# Substitutions in a minibinder against NudC

The target is the Nudix hydrolase domain of the Escherichia coli NAD-capped RNA hydrolase NudC.

Target sequence: PQIAPCIIVAIRRDDSILLAQHTRHRNGVHTVLAGFVEVGETLEQAVAREVMEESGIKVKNLRYVTSQPWPFPQSLMTAFMAEYDSGDIVIDPKELLEANWYRYDDLPLLPPPGTVARRLIEDT

Starting binder sequence: DEEKDFLEAFSTRSFLRHMRRLMKYFVKQGDIEGLKQALRFLRMFKEIVEDNEEERREVEEVIREVERALRELERQ

Predicted complex (target, then binder):
């Protein structure tokens, strides 16, 4: 009966969105960032930590978009939009092949329709 | 299918950190079924990262940790 919160966040800068390709996505799929909330964190703190850990950047102006429960681990996924604030992209090559700003008129291969990740990317 | 899509959103670091905490919680509670369920999801994630040797090894390490914990609880 424990529900573990997690976050998923899309980050915008001007007419672009930050997308990352995990090493496991050899087909070229690019997605947004996600992670589990750690003990003692607010959702906003988890977003900031996860974004810094995965991409090296800072964000501002978080906006809650939606949430979705998942059966296991019993989780509540909370989805946010955020704005770029500062920093240069620095990735962990063990986990990501690349991360970059993609213009909305020139997006790479995306996650399947219906996923929360896809909804965030398509949210204008 | 939906479970894999959900798991694919997470970095291996974030997922494994969470799974280790969940393992510790289940051990403290004596929750054998929780540990078995955790193994199911770890094995699913191992399939997701199968082509990345470093990530595969990290997931396998956590699987071994959970398997040890499960054996210890079953012995009690």

All structures and outcomes here are computed predictions about the binding interface, not measurements.

## Mutant 1

Q: What do Asp5→Glu, Tyr25→Glu and Gln37→Met do to the starting binder?

A: They are predicted to be neutral, so the start remains the baseline. The longer Glu5 rests on target Pro112 instead of Thr115, Glu25 gives up the tyrosine's contact with target Gln2, and Met37 still meets target Phe72.

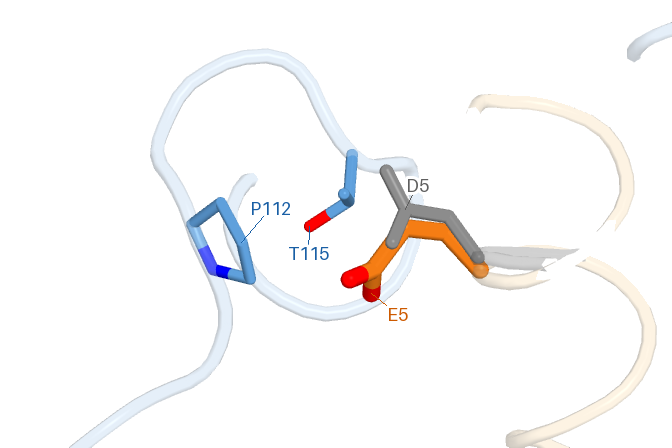
Asp5→Glu, with the old side chain gray, the new one orange, and target Pro112 and Thr115 blue. Dashes in these pictures mark polar contacts in a single prediction; the discussion ignores those that don't recur across predictions.

## Mutant 2

Q: How do Arg17→Tyr, Tyr25→Leu and Phe41→Met fare?

A: This mutant comes out slightly behind in the prediction and is dropped. Tyr17 trades salt bridges with target Glu38 and Glu53 for a hydrogen bond to the target's Val39 backbone. Binder Leu25 and Met41 keep their partners, so losing a positive charge beside acidic residues is a plausible cause.

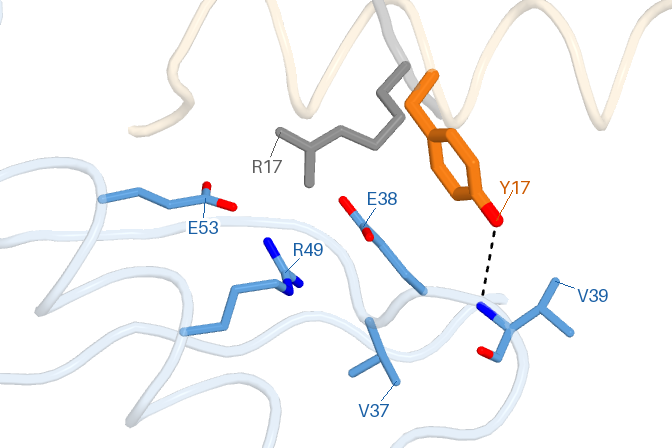
Arg17→Tyr beside target Glu38, Val39, Arg49 and Glu53.

## Mutant 3

Q: What follows from Glu8→Gln, Ala38→Val and Glu58→Asp?

A: The prediction hardly moves, and the baseline stays. Gln8 preserves the hydrogen bonds to target Arg24 and His25, suggesting that a charge is unnecessary here. Val38, like alanine, only grazes target Phe72, while Asp58 gains a salt bridge with target Lys94.

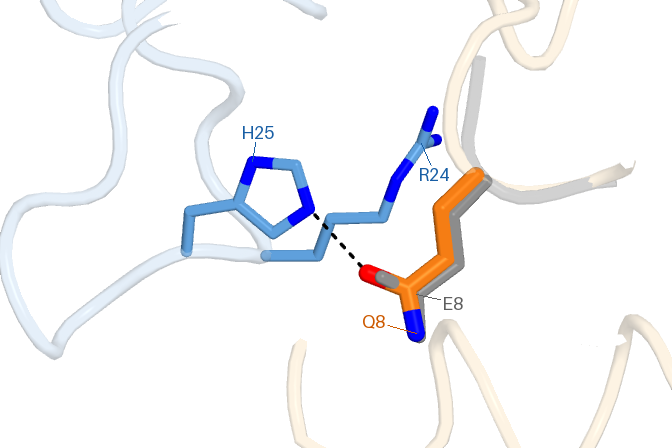
Glu8→Gln with target Arg24 and His25.

## Mutant 4

Q: What is the effect of Glu8→Asn, Phe45→Arg and Asp51→Glu?

A: The predicted effect is negative, and none is kept. Asn8 still hydrogen-bonds to target Arg24, and Glu51 gains a salt bridge with target Arg26. However, Arg45 puts a positive charge near target Arg24, which the phenylalanine only brushes, and repulsion may outweigh the gain.

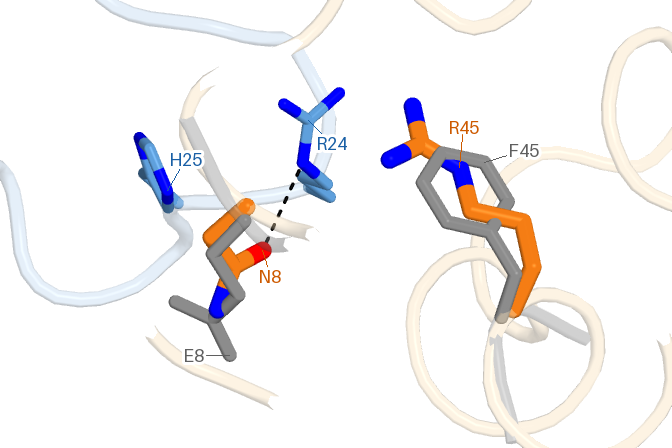
Glu8→Asn and Phe45→Arg near target Arg24 and His25.

## Mutant 5

Q: How do Phe6→Tyr, Asn52→Gln and Glu55→Tyr compare with the baseline?

A: They come out about level and are not adopted. Tyr6 keeps an aromatic ring against target Trp70 and Met77, exchanging contact with target Cys6 for a hydrogen bond to Ser75. Gln52 retains the bond to target Thr23, while Tyr55 leaves it for target Lys94 and Glu95.

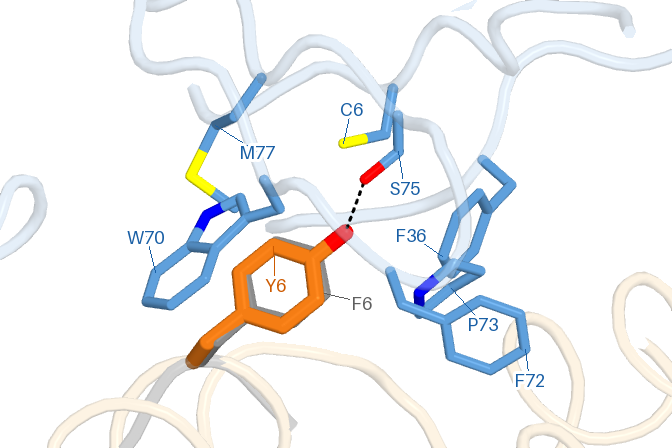
Phe6→Tyr among target Cys6, Trp70, Ser75 and Met77.

## Mutant 6

Q: What happens with Glu2→Ile, Phe41→Thr and Glu54→Asp?

A: The calculation shows no preference, leaving the baseline unchanged. Ile2 still lies against target Trp70, and Thr41 meets target Phe72 and Pro73, so a ring seems optional there. The shorter Asp54 loses contact with target Lys94.

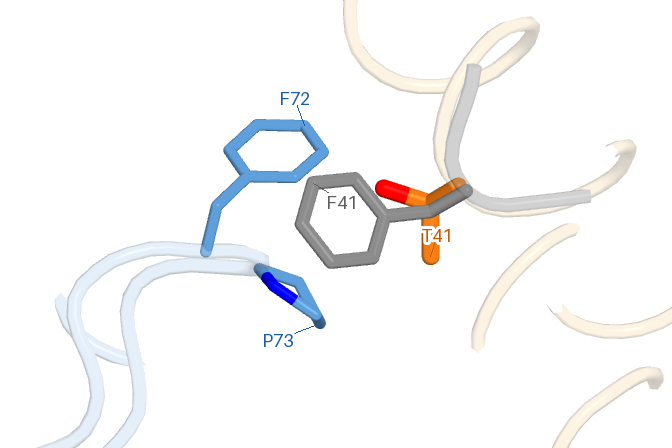
Phe41→Thr beside target Phe72 and Pro73.

## Mutant 7

Q: What do Phe10→Trp, Ser14→Lys and Val49→Tyr bring?

A: They are predicted to be deleterious and are discarded. Trp10 loses phenylalanine's contact with target Gly35 and its backbone hydrogen bond to target Arg24. Lys14 reaches target Glu50 and Glu54, and Tyr49 meets target Trp70, but the whole binder shifts. The larger side chains may not fit the original arrangement.

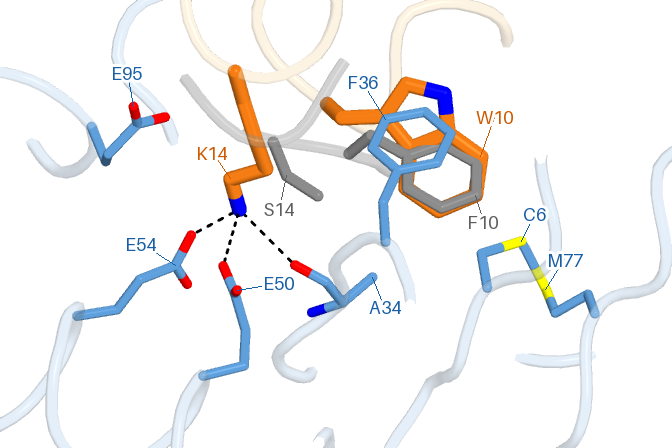
Phe10→Trp and Ser14→Lys with target Ala34, Phe36, Glu50, Glu54 and Met77.

## Mutant 8

Q: Where do Ser11→His, Gln37→Met and Glu58→Asp leave the design?

A: It falls behind in the prediction, so the baseline holds. Where serine makes only glancing contact, His11 presses against target His22, Glu54 and Leu96 and adds hydrogen bonds. The other two substitutions each appear in neutral mutants, which points tentatively to crowding by histidine.

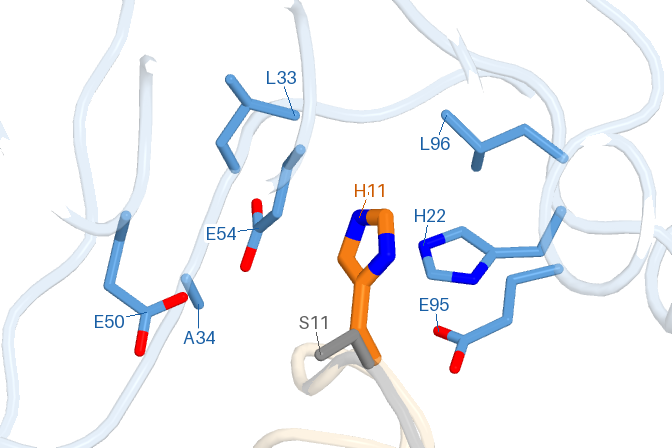
Ser11→His among target His22, Glu54, Glu95 and Leu96.

## Mutant 9

Q: How does the calculation treat Glu8→Gln, Ala9→Ile and His18→Arg?

A: It rates them neutral, and they are not retained. Ile9 gains packing against target Ala34 and Met77, but binder Phe6 and Phe10 both lose that methionine, possibly cancelling the gain. Arg18 keeps target Phe36 and swaps Pro73 for Ala4, while Gln8 loses its bond to target His25.

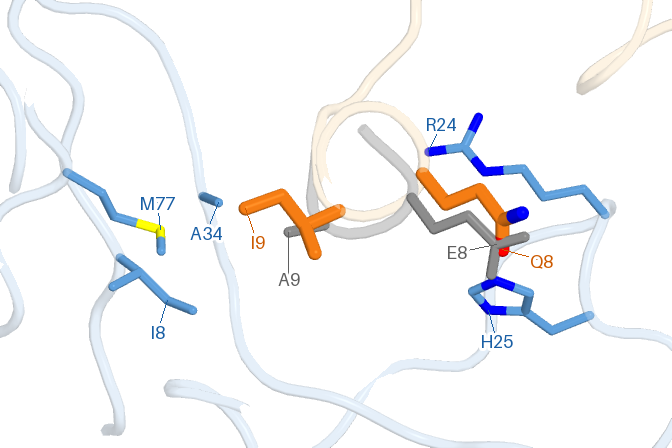
Ala9→Ile and Glu8→Gln with target Arg24, His25, Ala34 and Met77.

## Mutant 10

Q: What comes of Phe6→Val, Arg21→His and Glu58→His?

A: The calculation disfavors them, and the baseline stands. The small Val6 keeps target Trp70 but no longer reaches Cys6 or Met77, and His21 loses the salt bridge with target Glu38. Either loss could matter. His58, like the glutamate, has no lasting target contact.

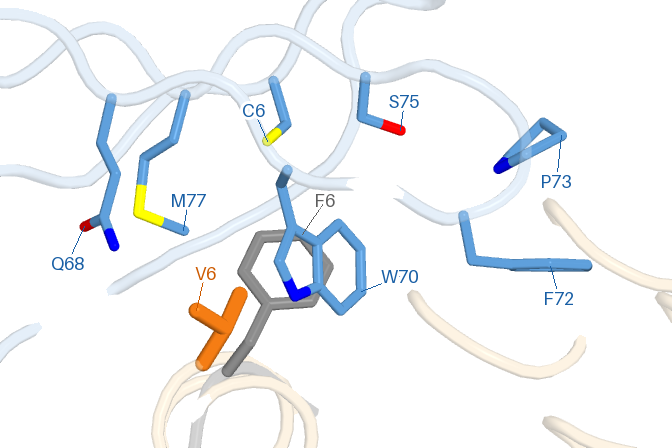
Phe6→Val among target Cys6, Trp70 and Met77.

## Mutant 11

Q: What about Ser14→His, Leu22→Gln and Tyr25→Ser?

A: The predicted effect is negligible, so none carries forward. His14 replaces a hydrogen bond to the target's Phe36 backbone with bonds to target Glu50, Glu53 and Glu54. Gln22 and Ser25 only skim target Gln2, and binder Arg13 loses its salt bridge with target Asp92, so gains and losses may balance.

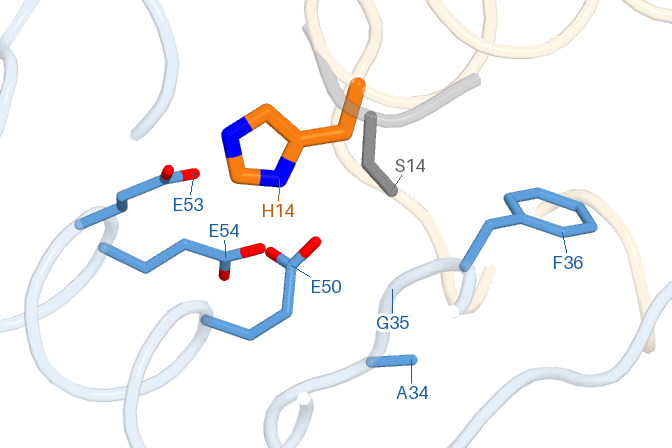
Ser14→His near target Phe36, Glu50, Glu53 and Glu54.

## Mutant 12

Q: How do Thr12→Gln, Arg21→Leu and Gln37→Ser perform?

A: They come out behind in the prediction and are set aside. Gln12 keeps its backbone bond to target Glu95, and Ser37 still meets target Phe72. Leu21 cannot form the salt bridge with target Glu38, which, alongside mutant 10, suggests that the arginine matters.

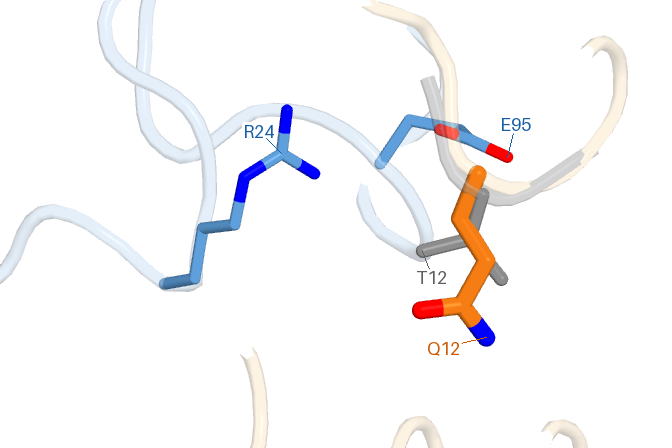
Thr12→Gln with target Arg24 and Glu95.

## Mutant 13

Q: What results from Glu8→Gln, Thr12→Pro and Phe41→Ile?

A: The combination is predicted to be deleterious, and the baseline remains. Proline has no amide hydrogen, and the backbone bonds from binder positions 12 and 13 to target Glu95 both disappear, a likely cause. Gln8 loses target His25, as in the neutral mutant 9, while Ile41 retains target Phe72.

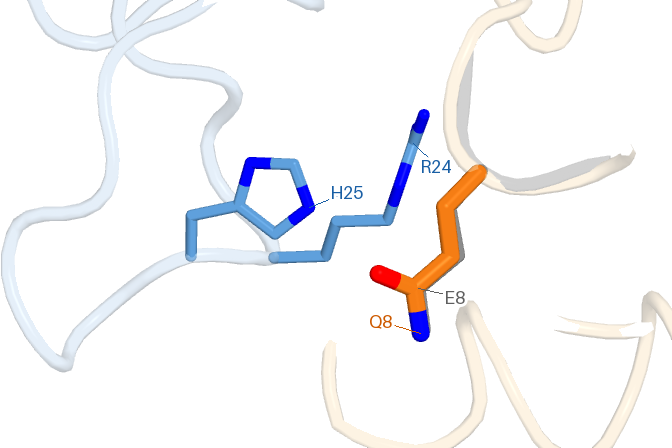
Glu8→Gln beside target Arg24 and His25.

## Mutant 14

Q: What do Ser14→Ala, His18→Val and Gln37→Arg do?

A: They are favored by the calculation and become the new baseline. Ala14 gives up the hydrogen bond to target Phe36, Val18 keeps that ring but loses target Pro73, and Arg37 leaves target Phe72. These losses do not explain the result. The benefit may be indirect, since binder Leu22 now packs against target Ile3 and Pro73, and binder Phe26 also reaches that isoleucine.

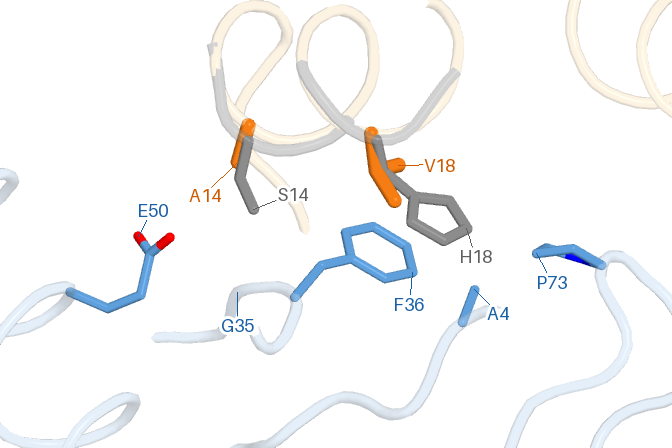
His18→Val and Ser14→Ala with target Phe36, Glu50 and Pro73.

## Mutant 15

Q: How do Glu2→Arg, Ala9→Asn and Phe41→Tyr fare on this baseline?

A: Their predicted effect is positive, and all three carry forward. Arg2 and Tyr41 maintain contact with target Trp70 and Phe72, respectively, while Asn9 reaches target Met77, which alanine does not. Unlike Ile9, it does so without the binder's phenylalanines losing contacts. That may help, although no mutant isolates it.

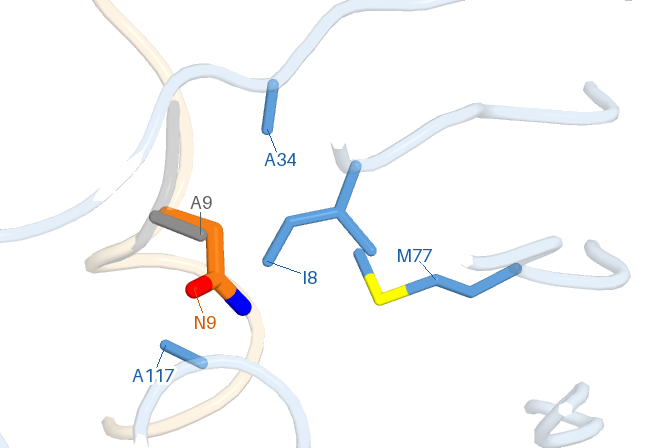
Ala9→Asn among target Ile8, Ala34, Met77 and Ala117.

## Mutant 16

Q: What happens with Val18→Leu, Ile48→Met and Glu58→Arg?

A: This mutant comes out ahead in the prediction and becomes the baseline. The longer Leu18 spans target Ala4 as well as Phe36, and Arg58 forms a salt bridge with target Glu95 in place of the glutamate's with Lys94. Met48 largely withdraws from target Arg24 as binder Val49 meets it. Fuller packing and the new charge pair may both contribute.

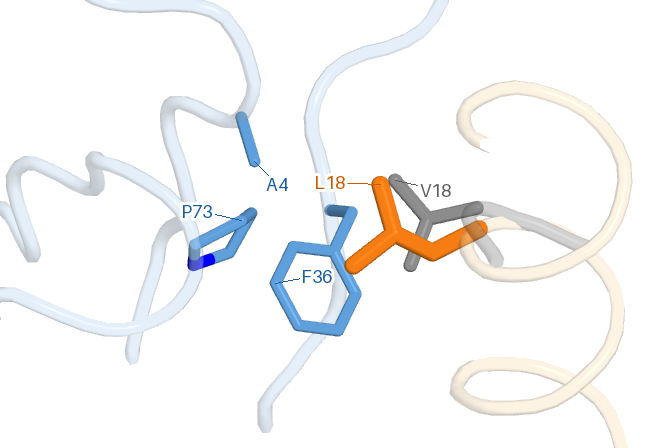
Val18→Leu with target Ala4, Phe36 and Pro73.

## The resulting design

The best design combines the substitutions of mutants 14, 15 and 16 and comes out far ahead of the start, with a confidently predicted interface.

Final binder sequence: DREKDFLENFSTRAFLRLMRRLMKYFVKQGDIEGLKRALRYLRMFKEMVEDNEEERRRVEEVIREVERALRELERQ

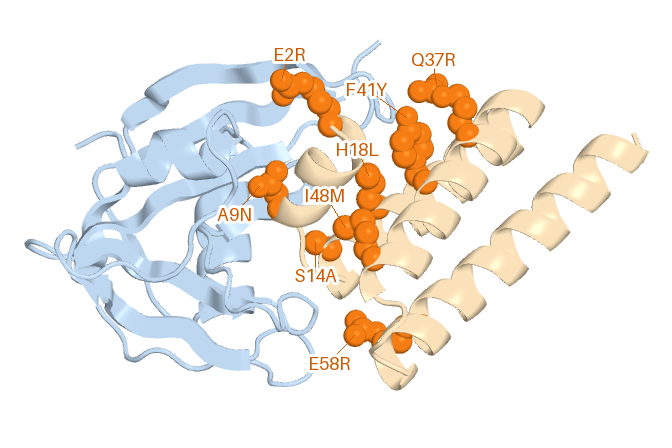
The final complex, with the target pale blue, the binder pale orange, and side chains that differ from the start as orange spheres.

## What this target wants from a binder

The predictions favor a nonpolar core, with an aromatic ring at binder position 6 against target Trp70 and Met77, and Phe10 against target Cys6, Met77 and the Ala34–Phe36 strand. In the best design, binder Asn9, Leu18, Leu22 and Phe26 extend this packing. Binder positions 2 and 41 accept varied side chains.

Around that core, the predictions favor arginines. Binder Arg13 pairs with target Asp92, Arg17 with target Glu38, Glu50 and Glu53, and Arg58 with target Glu95, while Arg21 bonds to the target's Val37 backbone. A small residue at binder position 11 and a free backbone amide at 12 also appear useful.

Because substitutions come in groups, the cautions are inferences. The predictions argue against shrinking binder Phe6, enlarging Phe10 or Ser11, placing proline at 12, replacing Arg17 or Arg21, and putting a positive charge at binder position 45, beside target Arg24.